# Designing a nanobody against a Clp R domain

Our target was a bacterial Clp R domain-containing protein.

Target sequence: MEQRVSLTPDARQAIEAGVQLCHRARLAIFTPEHLLAGALAVLGEGGAPGLPSPGTIEAALEMVHGTSDDPPADEVSFSPGARTVLDSLAVVLTRVGRDSLGARDLALGTIVSGEVTPMFFSALDTTKERLLAALAGGGPA

Starting nanobody, numbered sequentially along the chain: QVQLVESGGGLVQAEGSLRLSCLVSGDTLFQLYMGWYRQAPGKQREFVARISDGGRTAYADSVRGRFTISKDNSKKTLYLQMGSLQPEDTAVYYCRLNSLSLYWGQGTQVTVSS

Folding the sequences together gives this model.
Amino acid sequence: MEQRVSLTPDARQAIEAGVQLCHRARLAIFTPEHLLAGALAVLGEGGAPGLPSPGTIEAALEMVHGTSDDPPADEVSFSPGARTVLDSLAVVLTRVGRDSLGARDLALGTIVSGEVTPMFFSALDTTKERLLAALAGGGPA
Amino acid sequence: QVQLVESGGGLVQAEGSLRLSCLVSGDTLFQLYMGWYRQAPGKQREFVARISDGGRTAYADSVRGRFTISKDNSKKTLYLQMGSLQPEDTAVYYCRLNSLSLYWGQGTQVTVSS
């Protein structure tokens, strides 16, 4: 019998942060970039070395996805890419015996998924490698 | 499998109140929103209210100030408290879950008599 993981509070906060970034831009599609952005925003609370600031995160999203003047959407929905990342991550963590899925798992899983456009890392003024290092154990002081 | 079951509908006089409930069963991992929509006879289904997983709410203009959406995660239940009901609120009310997939309940009838 395959057991499913549950979300920790910070993973739920990460997804909610991505949703609110969509709403602020008046966009209706929650992309892998929004998933990563939300996770980085939560993990970076209180100042975390090697993680981008909230302003940098929002500016990077605007560079990649723009903003809209449309009326605000009633709801934001997952893109196919974001669904793929989340579905695959839940399956993988369950298979390796994890009970929970945290904001760090969201960030790492999204980065390694190949679903994030490379332009987003450039817009964050970083690289996949630097983000992975920062997430791997708090990074160097 | 995910199922949504609405309850609490019925007949009520104008200016009256009702509380709708929606019980969620099944896996709700990666939930973005739960919400209420309604469909009056001969009209398209319209947005009423939604609550994000983090608790942020939004309402249609026609119900703002009269309706309150809330949830109880421990009971896996979504609520809609409807006050100051008017005949124009008569509709079938549907619970909606926006997750990795989109789910709808079967609906509950609300009838407001003048």
């Amino acid at each position: 019998m395959e057991q499913r993981v549950s979300l920790t509070p910070d993973a739920r906060q990460a997804i909610e942060a991505g949703v609110q970034l969509c709403h602020r831009a008046r966009l209706a599609i929650f992309t892998p970039e929004h998933l990563l952005a939300g996770a980085l925003a939560v993990l970076g609370e209180g100042g975390a070395p090697g993680l981008p600031s909230p302003g940098t995160i929002e500016a990077a999203l605007e560079m990649v996805h723009g903003t809209s003047d449309d009326p605000p959407a009633d709801e934001v929905s997952f893109s196919p890419g974001a669904r793929t990342v989340l579905d695959s991550l839940a399956v993988v963590l369950t298979r390796v015996g994890r009970d929970s899925l945290g904001a760090r798992d969201l960030a790492l899983g999204t980065i390694v998924s190949g679903e994030v456009t490379p332009m987003f890392f450039s817009a964050l003024d970083t690289t996949k490698e630097r983000l992975l290092a920062a997430l791997a154990g708090g990074g160097p002081a | 499998q995910v199922q949504l079951v609405e309850s609490g509908g019925g007949l009520v006089q104008a200016e009256g109140s009702l509380r709708l409930s929606c019980l969620v069963s099944g896996d709700t991992l990666f939930q973005l929103y739960m919400g209420w929509y309604r469909q009056a006879p001969g009209k398209q289904r319209e947005f009423v209210a939604r609550i994000s997983d983090g608790g942020r709410t939004a309402y249609a203009d026609s119900v703002r100030g009269r309706f309150t959406i809330s949830k109880d995660n421990s009971k896996k239940t979504l609520y809609l408290q409807m006050g100051s009901l008017q005949p124009e609120d008569t509709a079938v009310y549907y619970c909606r879950l926006n997750s990795l997939s989109l789910y709808w309940g079967q609906g509950t009838q609300v009838t407001v008599s003048s």

All the structures and binding effects we will discuss came from computation rather than measurement.

## Variant 1

We begin with Phe30Met, Ser52Tyr and Arg56Lys. In the parent, here the starting nanobody, Phe30 of CDR1 sat among the target's Leu7, Ile15, Phe78, Leu86, Ala90 and Leu101. In CDR2, Ser52 hydrogen-bonded to target Glu16, and Arg56 touched Gln20.

Predicted affinity was far lower, and no reliable complex emerged. Perhaps methionine filled the hydrophobic pocket poorly, or tyrosine crowded Glu16.

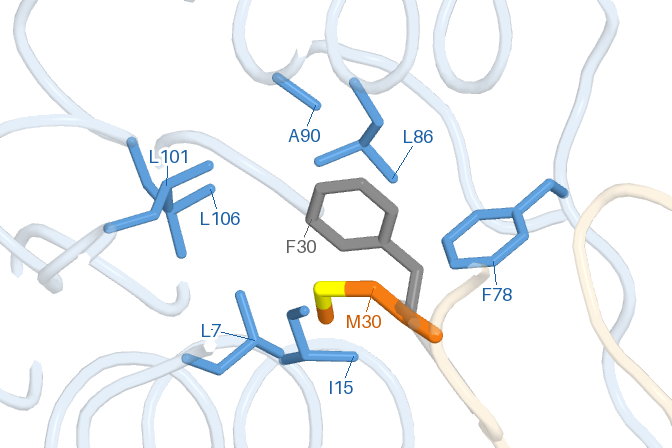
Phe30Met overlaid on the parent's pose, with the old side chain gray, the new one orange, and target residues including Leu7, Phe78 and Leu86 blue. These views use one predicted model apiece and draw its polar contacts as dashes; the description keeps to bonds found in a majority of the models.

## Variant 2

Next came Leu29Met, Arg50Tyr and Asn98Thr. Leu29 lay along target Val5, Ser6 and Leu7. Arg50 reached the target's His23, Asp74 and Glu75, while Asn98, in CDR3, hydrogen-bonded to Glu75, Ser77 and the Val76 backbone.

The trio was predicted to be very harmful, leaving the nanobody's placement uncertain. Removing a positive charge and shortening a hydrogen-bonding side chain may both have mattered beside that acidic loop.

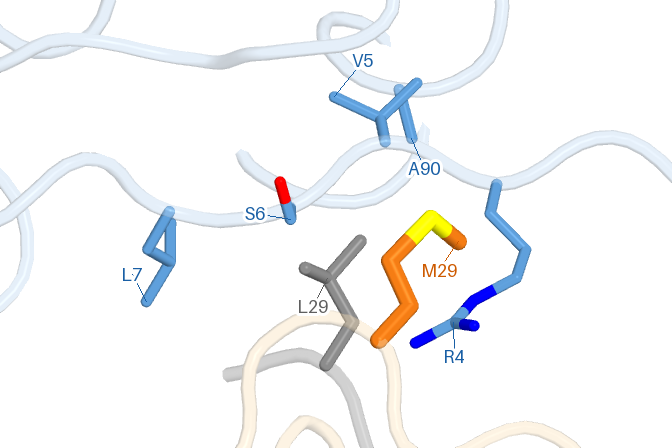
Leu29Met beside target Val5, Ser6 and Leu7.

## Variant 3

Now consider Leu32Phe, Tyr33Phe and Asn98Glu. Leu32 touched target Ser77 and Phe78. Tyr33 rested against target Val19, Glu75 and Val76, hydrogen-bonding to His23 and the Val76 backbone, and Asn98 bonded to the same loop.

Predicted affinity fell sharply, with no trustworthy pose to inspect. Phenylalanine lacks tyrosine's hydroxyl, and the new glutamate would probably repel target Glu75.

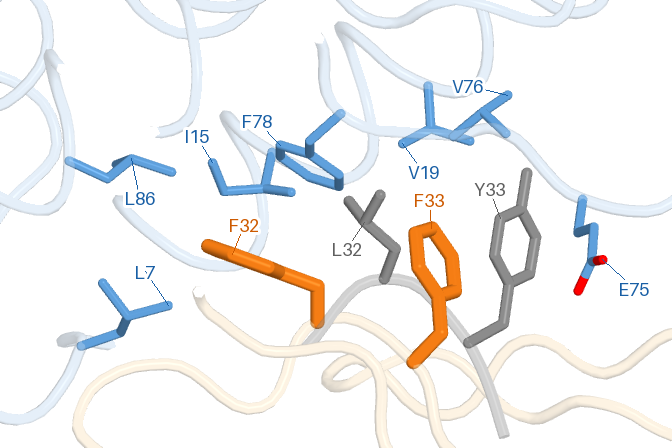
Tyr33Phe and Leu32Phe near target Glu75, Val76 and Phe78.

## Variant 4

Arg96Asn changed a CDR3 residue that formed a salt bridge with target Glu75.

This substitution alone was predicted to be severely harmful, and the complex could not be modelled with confidence. Asparagine is shorter and neutral, so Glu75 likely needed arginine's charge, its reach, or both.

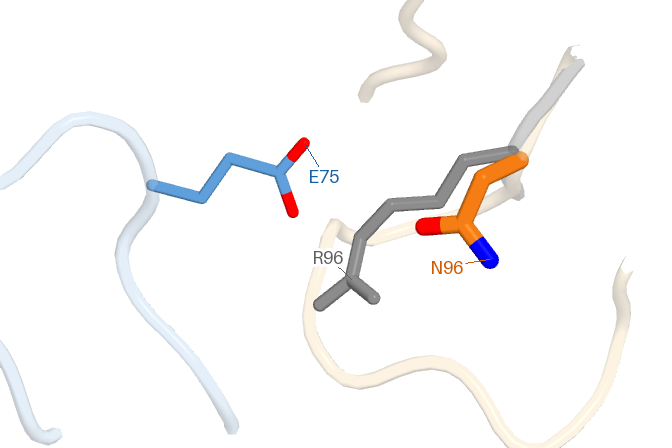
Arg96Asn overlaid on the parent's pose, beside target Glu75.

## Variant 5

Here we have Thr28Ser, Ser52Thr and Asp53Ile. Thr28 had no steady target contact, Ser52 hydrogen-bonded to target Glu16, and Asp53 made a salt bridge with Arg12.

Predicted affinity was higher, and this variant became the parent. Ser28 stayed uninvolved, Thr52 kept the hydrogen bond, and Ile53 nestled against target Arg12, Ile15 and Glu16. Arg56 also reached Glu16, although Tyr33 lost target Val19 and Arg50 lost His23. Covering the helix's nonpolar atoms plausibly outweighed an exposed salt bridge, but no substitution was tested separately.

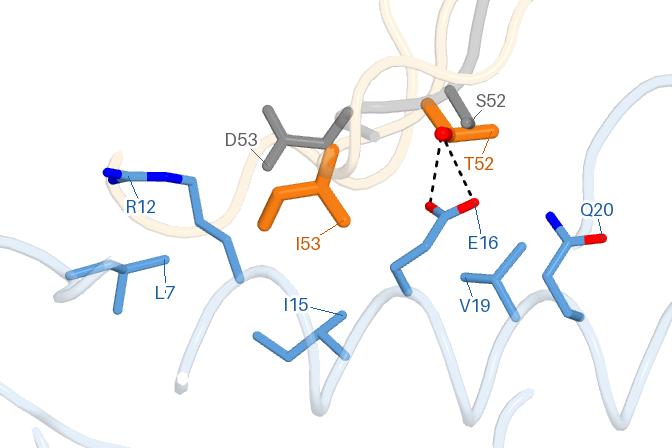
Asp53Ile and Ser52Thr near target Arg12, Ile15 and Glu16.

## Variant 6

We turn to Tyr33Leu, Arg96Tyr and Leu100Phe. Tyr33 engaged target His23, Glu75 and Val76, and Arg96 paired with Glu75. Leu100, in CDR3, lay against the target's Phe78, Arg83, Leu86 and Asp87.

The combination was predicted to be very harmful. Phe100 kept leucine's neighbors, but neither Leu33 nor Tyr96 held any steady contact. That pointed toward a lost grip on the acidic loop.

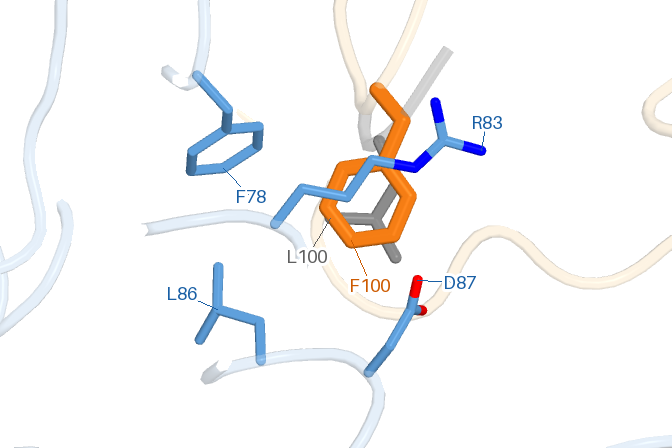
Leu100Phe among target Phe78, Arg83, Leu86 and Asp87.

## Variant 7

Take Arg50Lys, Ser99Met and Leu100Val. Arg50 hydrogen-bonded to the backbone of target Asp74, Ser99 grazed Phe78, and Leu100 covered the patch around Phe78 and Leu86.

Predicted affinity was lower. Lys50 formed salt bridges with target Asp74 and Glu75, and Met99 still only grazed Phe78. Val100 retained just Arg83, while Tyr33 lost contacts with His23 and Val76. The lost packing may have cost more than the new charge pairs supplied.

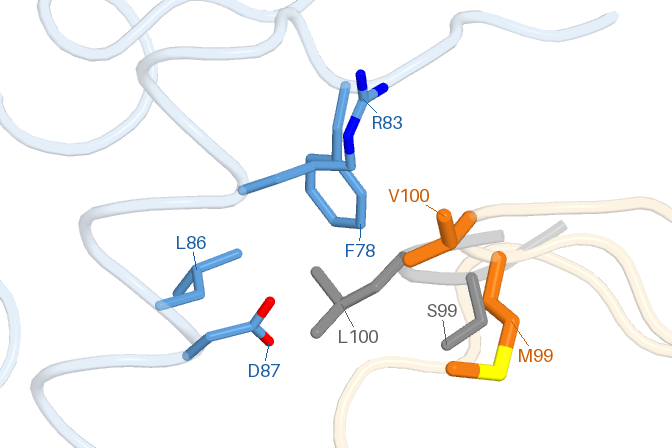
Leu100Val and Ser99Met near target Phe78, Arg83 and Leu86.

## Variant 8

What about Leu100Phe by itself? The parent's leucine touched target Phe78, Arg83, Leu86 and Asp87.

The substitution was predicted to be helpful, and we carried it forward. Phenylalanine met the same residues, presumably covering them more fully with its broad ring. Arg50 gained a salt bridge to target Glu75, while framework residues Tyr37 and Phe47 let go of that loop. Variant 6 therefore probably suffered from its other substitutions.

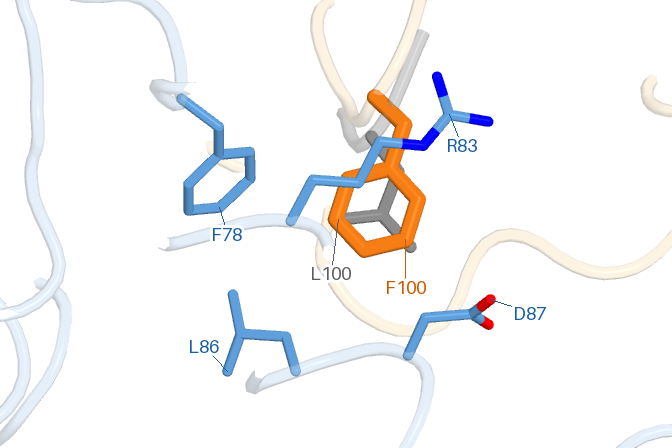
Leu100Phe against target Phe78, Arg83, Leu86 and Asp87.

## Variant 9

This variant combined Leu32Glu, Thr52Ser and Ile53Tyr. Leu32 touched target Val76 and Phe78, Thr52 hydrogen-bonded to Glu16, and Ile53 lay against Arg12, Ile15 and Glu16.

Predicted affinity dropped steeply, and no dependable arrangement was found. Serine had already bonded to Glu16 in the starting design, so the likelier problems were a charge against nonpolar residues or a bulky ring against the helix.

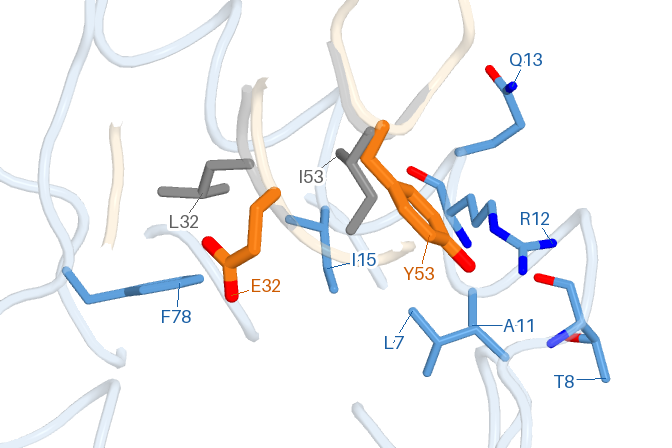
Leu32Glu and Ile53Tyr overlaid on the parent's pose, near target Arg12, Ile15 and Phe78.

## Variant 10

Then came Asp27His, Leu29Tyr and Ser99Tyr. In CDR1, Asp27 touched target Gln3, and Leu29 ran along Gln3, Val5, Ser6 and Leu7. Ser99 brushed Phe78.

Together they were predicted to be highly harmful. His27 kept Gln3, and Tyr99 gained a hydrogen bond to target Asp87. But Tyr29 held only Val5, and Phe100 lost Leu86. The new bond apparently could not repay the lost packing.

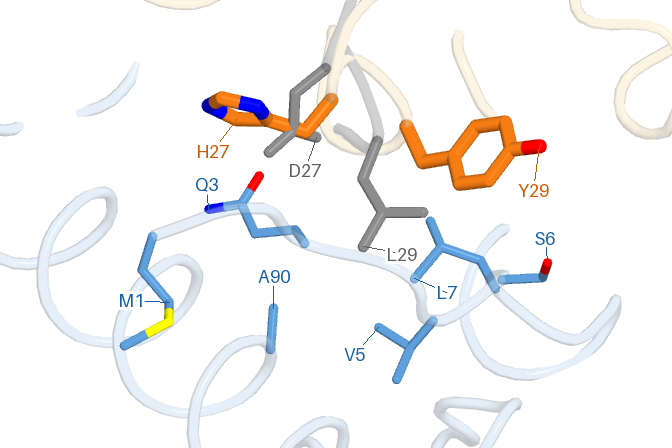
Leu29Tyr and Asp27His beside target Gln3, Val5 and Leu7.

## Variant 11

Phe30Thr altered the CDR1 residue seated among target Leu7, Ile15, Phe78, Leu86, Ala90 and Leu101.

The result was lower predicted affinity. Threonine reached only Phe78 and Leu86. The nanobody's Leu29 and Leu32 picked up some nonpolar contacts, but a small, polar side chain probably left too much of the pocket empty.

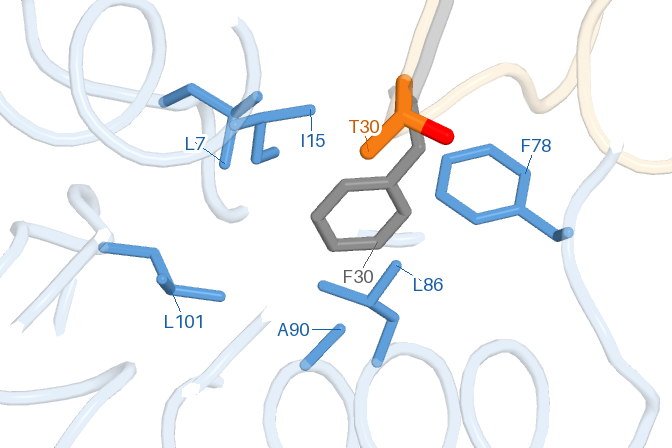
Phe30Thr among target Leu7, Ile15, Phe78, Leu86, Ala90 and Leu101.

## Variant 12

Now look at Leu32Ala, Tyr33Val and Arg96Gly. Leu32 contacted target Val76 and Phe78, Tyr33 leaned on Glu75 and hydrogen-bonded to the Val76 backbone, and Arg96 paired with Glu75.

Predicted affinity was much lower, without a credible pose. Every side chain shrank, likely removing packing, hydrogen bonding and charge pairing from the same target loop.

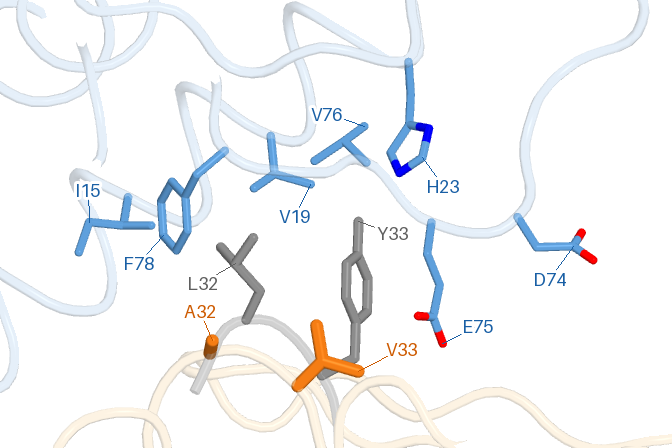
Tyr33Val and Leu32Ala overlaid on the parent's pose, near target Glu75, Val76 and Phe78.

## Variant 13

The next set was Phe30Arg, Tyr33Trp and Arg96Ile. Phe30 filled the hydrophobic pocket, Tyr33 engaged target Glu75 and Val76, and Arg96 supplied its salt bridge.

These were predicted to be severely harmful, and the binding mode remained unresolved. Burying a charge in the pocket could explain that, as could taking one away from Glu75.

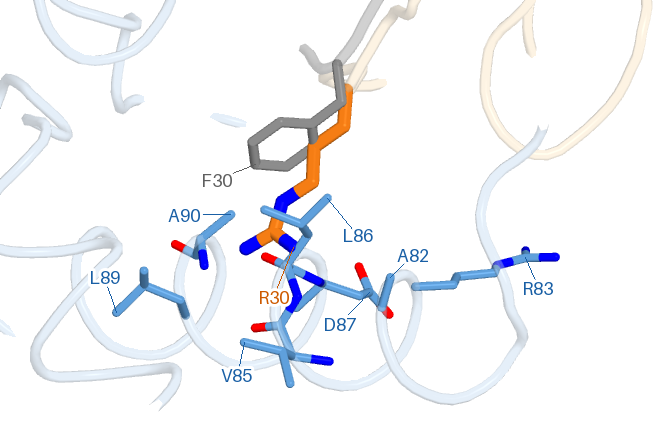
Phe30Arg overlaid on the parent's pose, near target Arg83, Leu86 and Ala90.

## Variant 14

Consider Asp27Thr, Ile53Leu and Ser99Pro. Asp27 touched target Gln3, Ile53 met Arg12, Ile15 and Glu16, and Ser99 skimmed Phe78.

Predicted affinity fell a long way, with no convincing complex. The parent's contacts offered little explanation, though proline may have distorted CDR3 between Asn98 and Phe100.

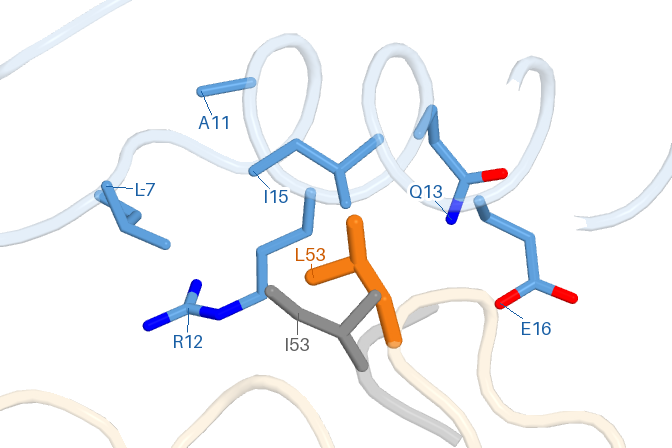
Ile53Leu overlaid on the parent's pose, beside target Arg12, Ile15 and Glu16.

## Variant 15

Here the substitutions were Tyr33Trp, Ile53Val and Gly54Ile. Tyr33 held target Glu75 and Val76, Ile53 sat against the Arg12 helix, and the Gly54 backbone hydrogen-bonded to target Gln13 and Glu16.

The set was predicted to be very harmful and gave no reliable pose. Tryptophan or isoleucine may have been too large for its site; we could not separate their effects.

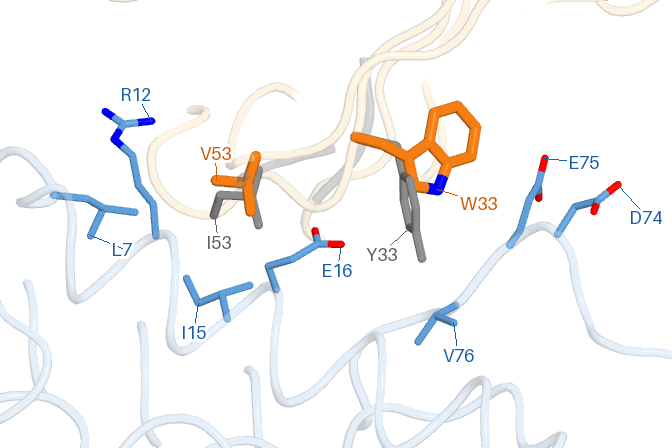
Tyr33Trp and Ile53Val near target Arg12, Ile15, Glu75 and Val76.

## Variant 16

Gly54Ala added a methyl group where the CDR2 backbone hydrogen-bonded to target Gln13 and Glu16.

It was predicted to be harmless but offered no clear gain, so the parent stayed. Alanine touched Glu16 in place of those bonds, and the Ile53 backbone bonded to target Arg12. The trade seemed roughly even.

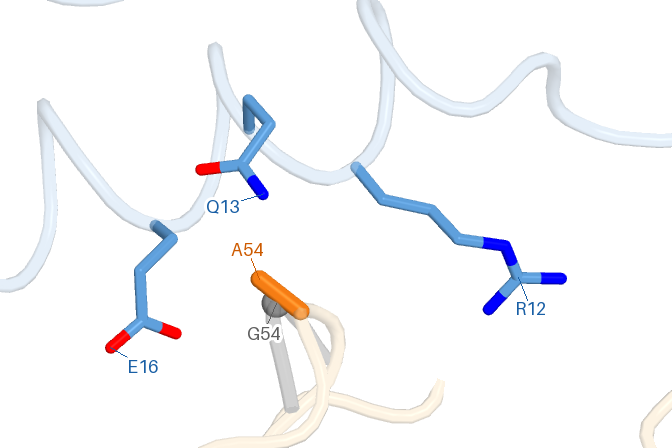
Gly54Ala beside target Arg12, Gln13 and Glu16.

## Variant 17

We come to Gln31Ala in CDR1, Ala58Lys in CDR2 and Leu102Glu in CDR3. None of the original residues made steady contact with the target.

Predicted affinity was higher, making this the new parent. Lys58 formed a salt bridge with target Asp74, as did Arg50, although Leu32 and Tyr33 lost some packing against Val76. Ala31 and Glu102 remained out of contact. Better charge matching was the likeliest reason, though the lysine was never tested alone.

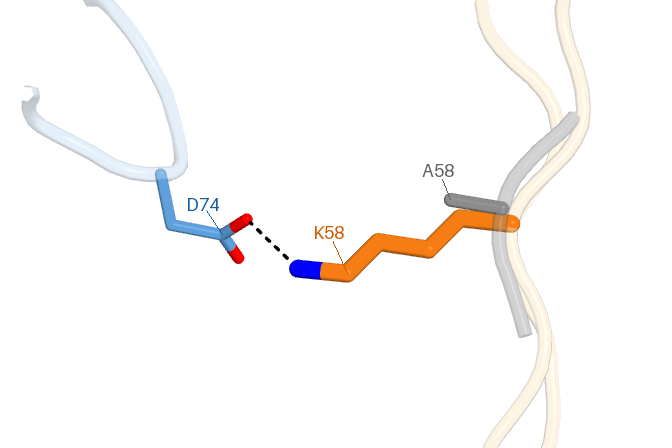
Ala58Lys beside target Asp74.

## Variant 18

Now take Asp27Asn, Phe30Leu and Tyr33Gln. In this parent, Asp27 formed a salt bridge with target Arg4 while lying near the like-charged Asp87. Phe30 occupied its pocket, and Tyr33 touched target Glu75 and bonded to the Val76 backbone.

Predicted affinity was far lower. Asn27 merely brushed target Gln3, Leu30 fell short of Ala90 and Leu101, and Gln33 kept Glu75 but lost the backbone bond. Arg50 also lost Asp74. These losses probably added up.

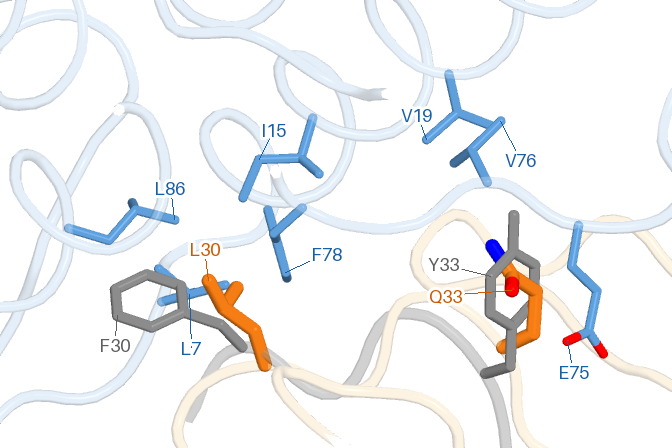
Phe30Leu and Tyr33Gln near target Leu7, Glu75, Val76 and Phe78.

## What the predictions favored

The best design was variant 17, carrying Thr28Ser, Gln31Ala, Ser52Thr, Asp53Ile, Ala58Lys, Leu100Phe and Leu102Glu. Its interface was modelled confidently, and its predicted affinity was far higher than the starting nanobody's.

Its sequence: QVQLVESGGGLVQAEGSLRLSCLVSGDSLFALYMGWYRQAPGKQREFVARITIGGRTKYADSVRGRFTISKDNSKKTLYLQMGSLQPEDTAVYYCRLNSFSEYWGQGTQVTVSS

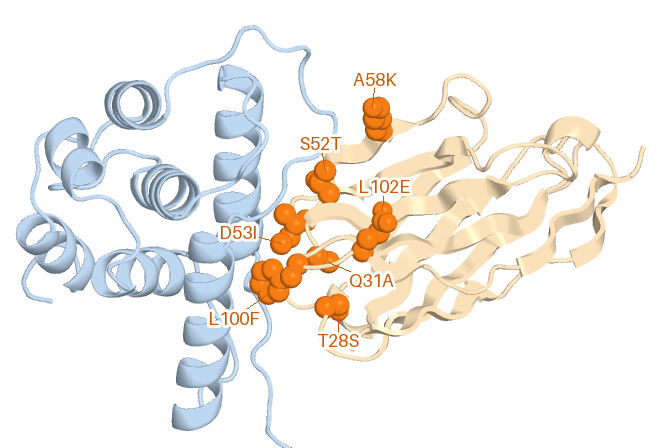
The final complex, with the target pale blue, the nanobody pale orange, and side chains that differ from the start as orange spheres.

So what did this target want? The predictions favored phenylalanine at nanobody positions 30 and 100, covering the hydrophobic surface around target Phe78 and Leu86, with Leu29 and Leu32 alongside. Single substitutions supported both rings.

At the target's Asp74 and Glu75, they favored positive charge from the nanobody's Arg96, Arg50 and Lys58, with Arg96 the best supported. Tyr33 and Asn98 supplied hydrogen bonds to that loop, and every variant replacing either fared much worse, though always with other substitutions present.

Against the target's Arg12 helix, the favored arrangement was a small hydroxyl side chain at nanobody position 52, isoleucine at 53, and glycine or alanine at 54.

The predictions argued against shrinking the hydrophobic anchors, putting charges into their sites, or removing positive charge near the acidic loop. A new polar contact that came with lost packing was generally a poor trade.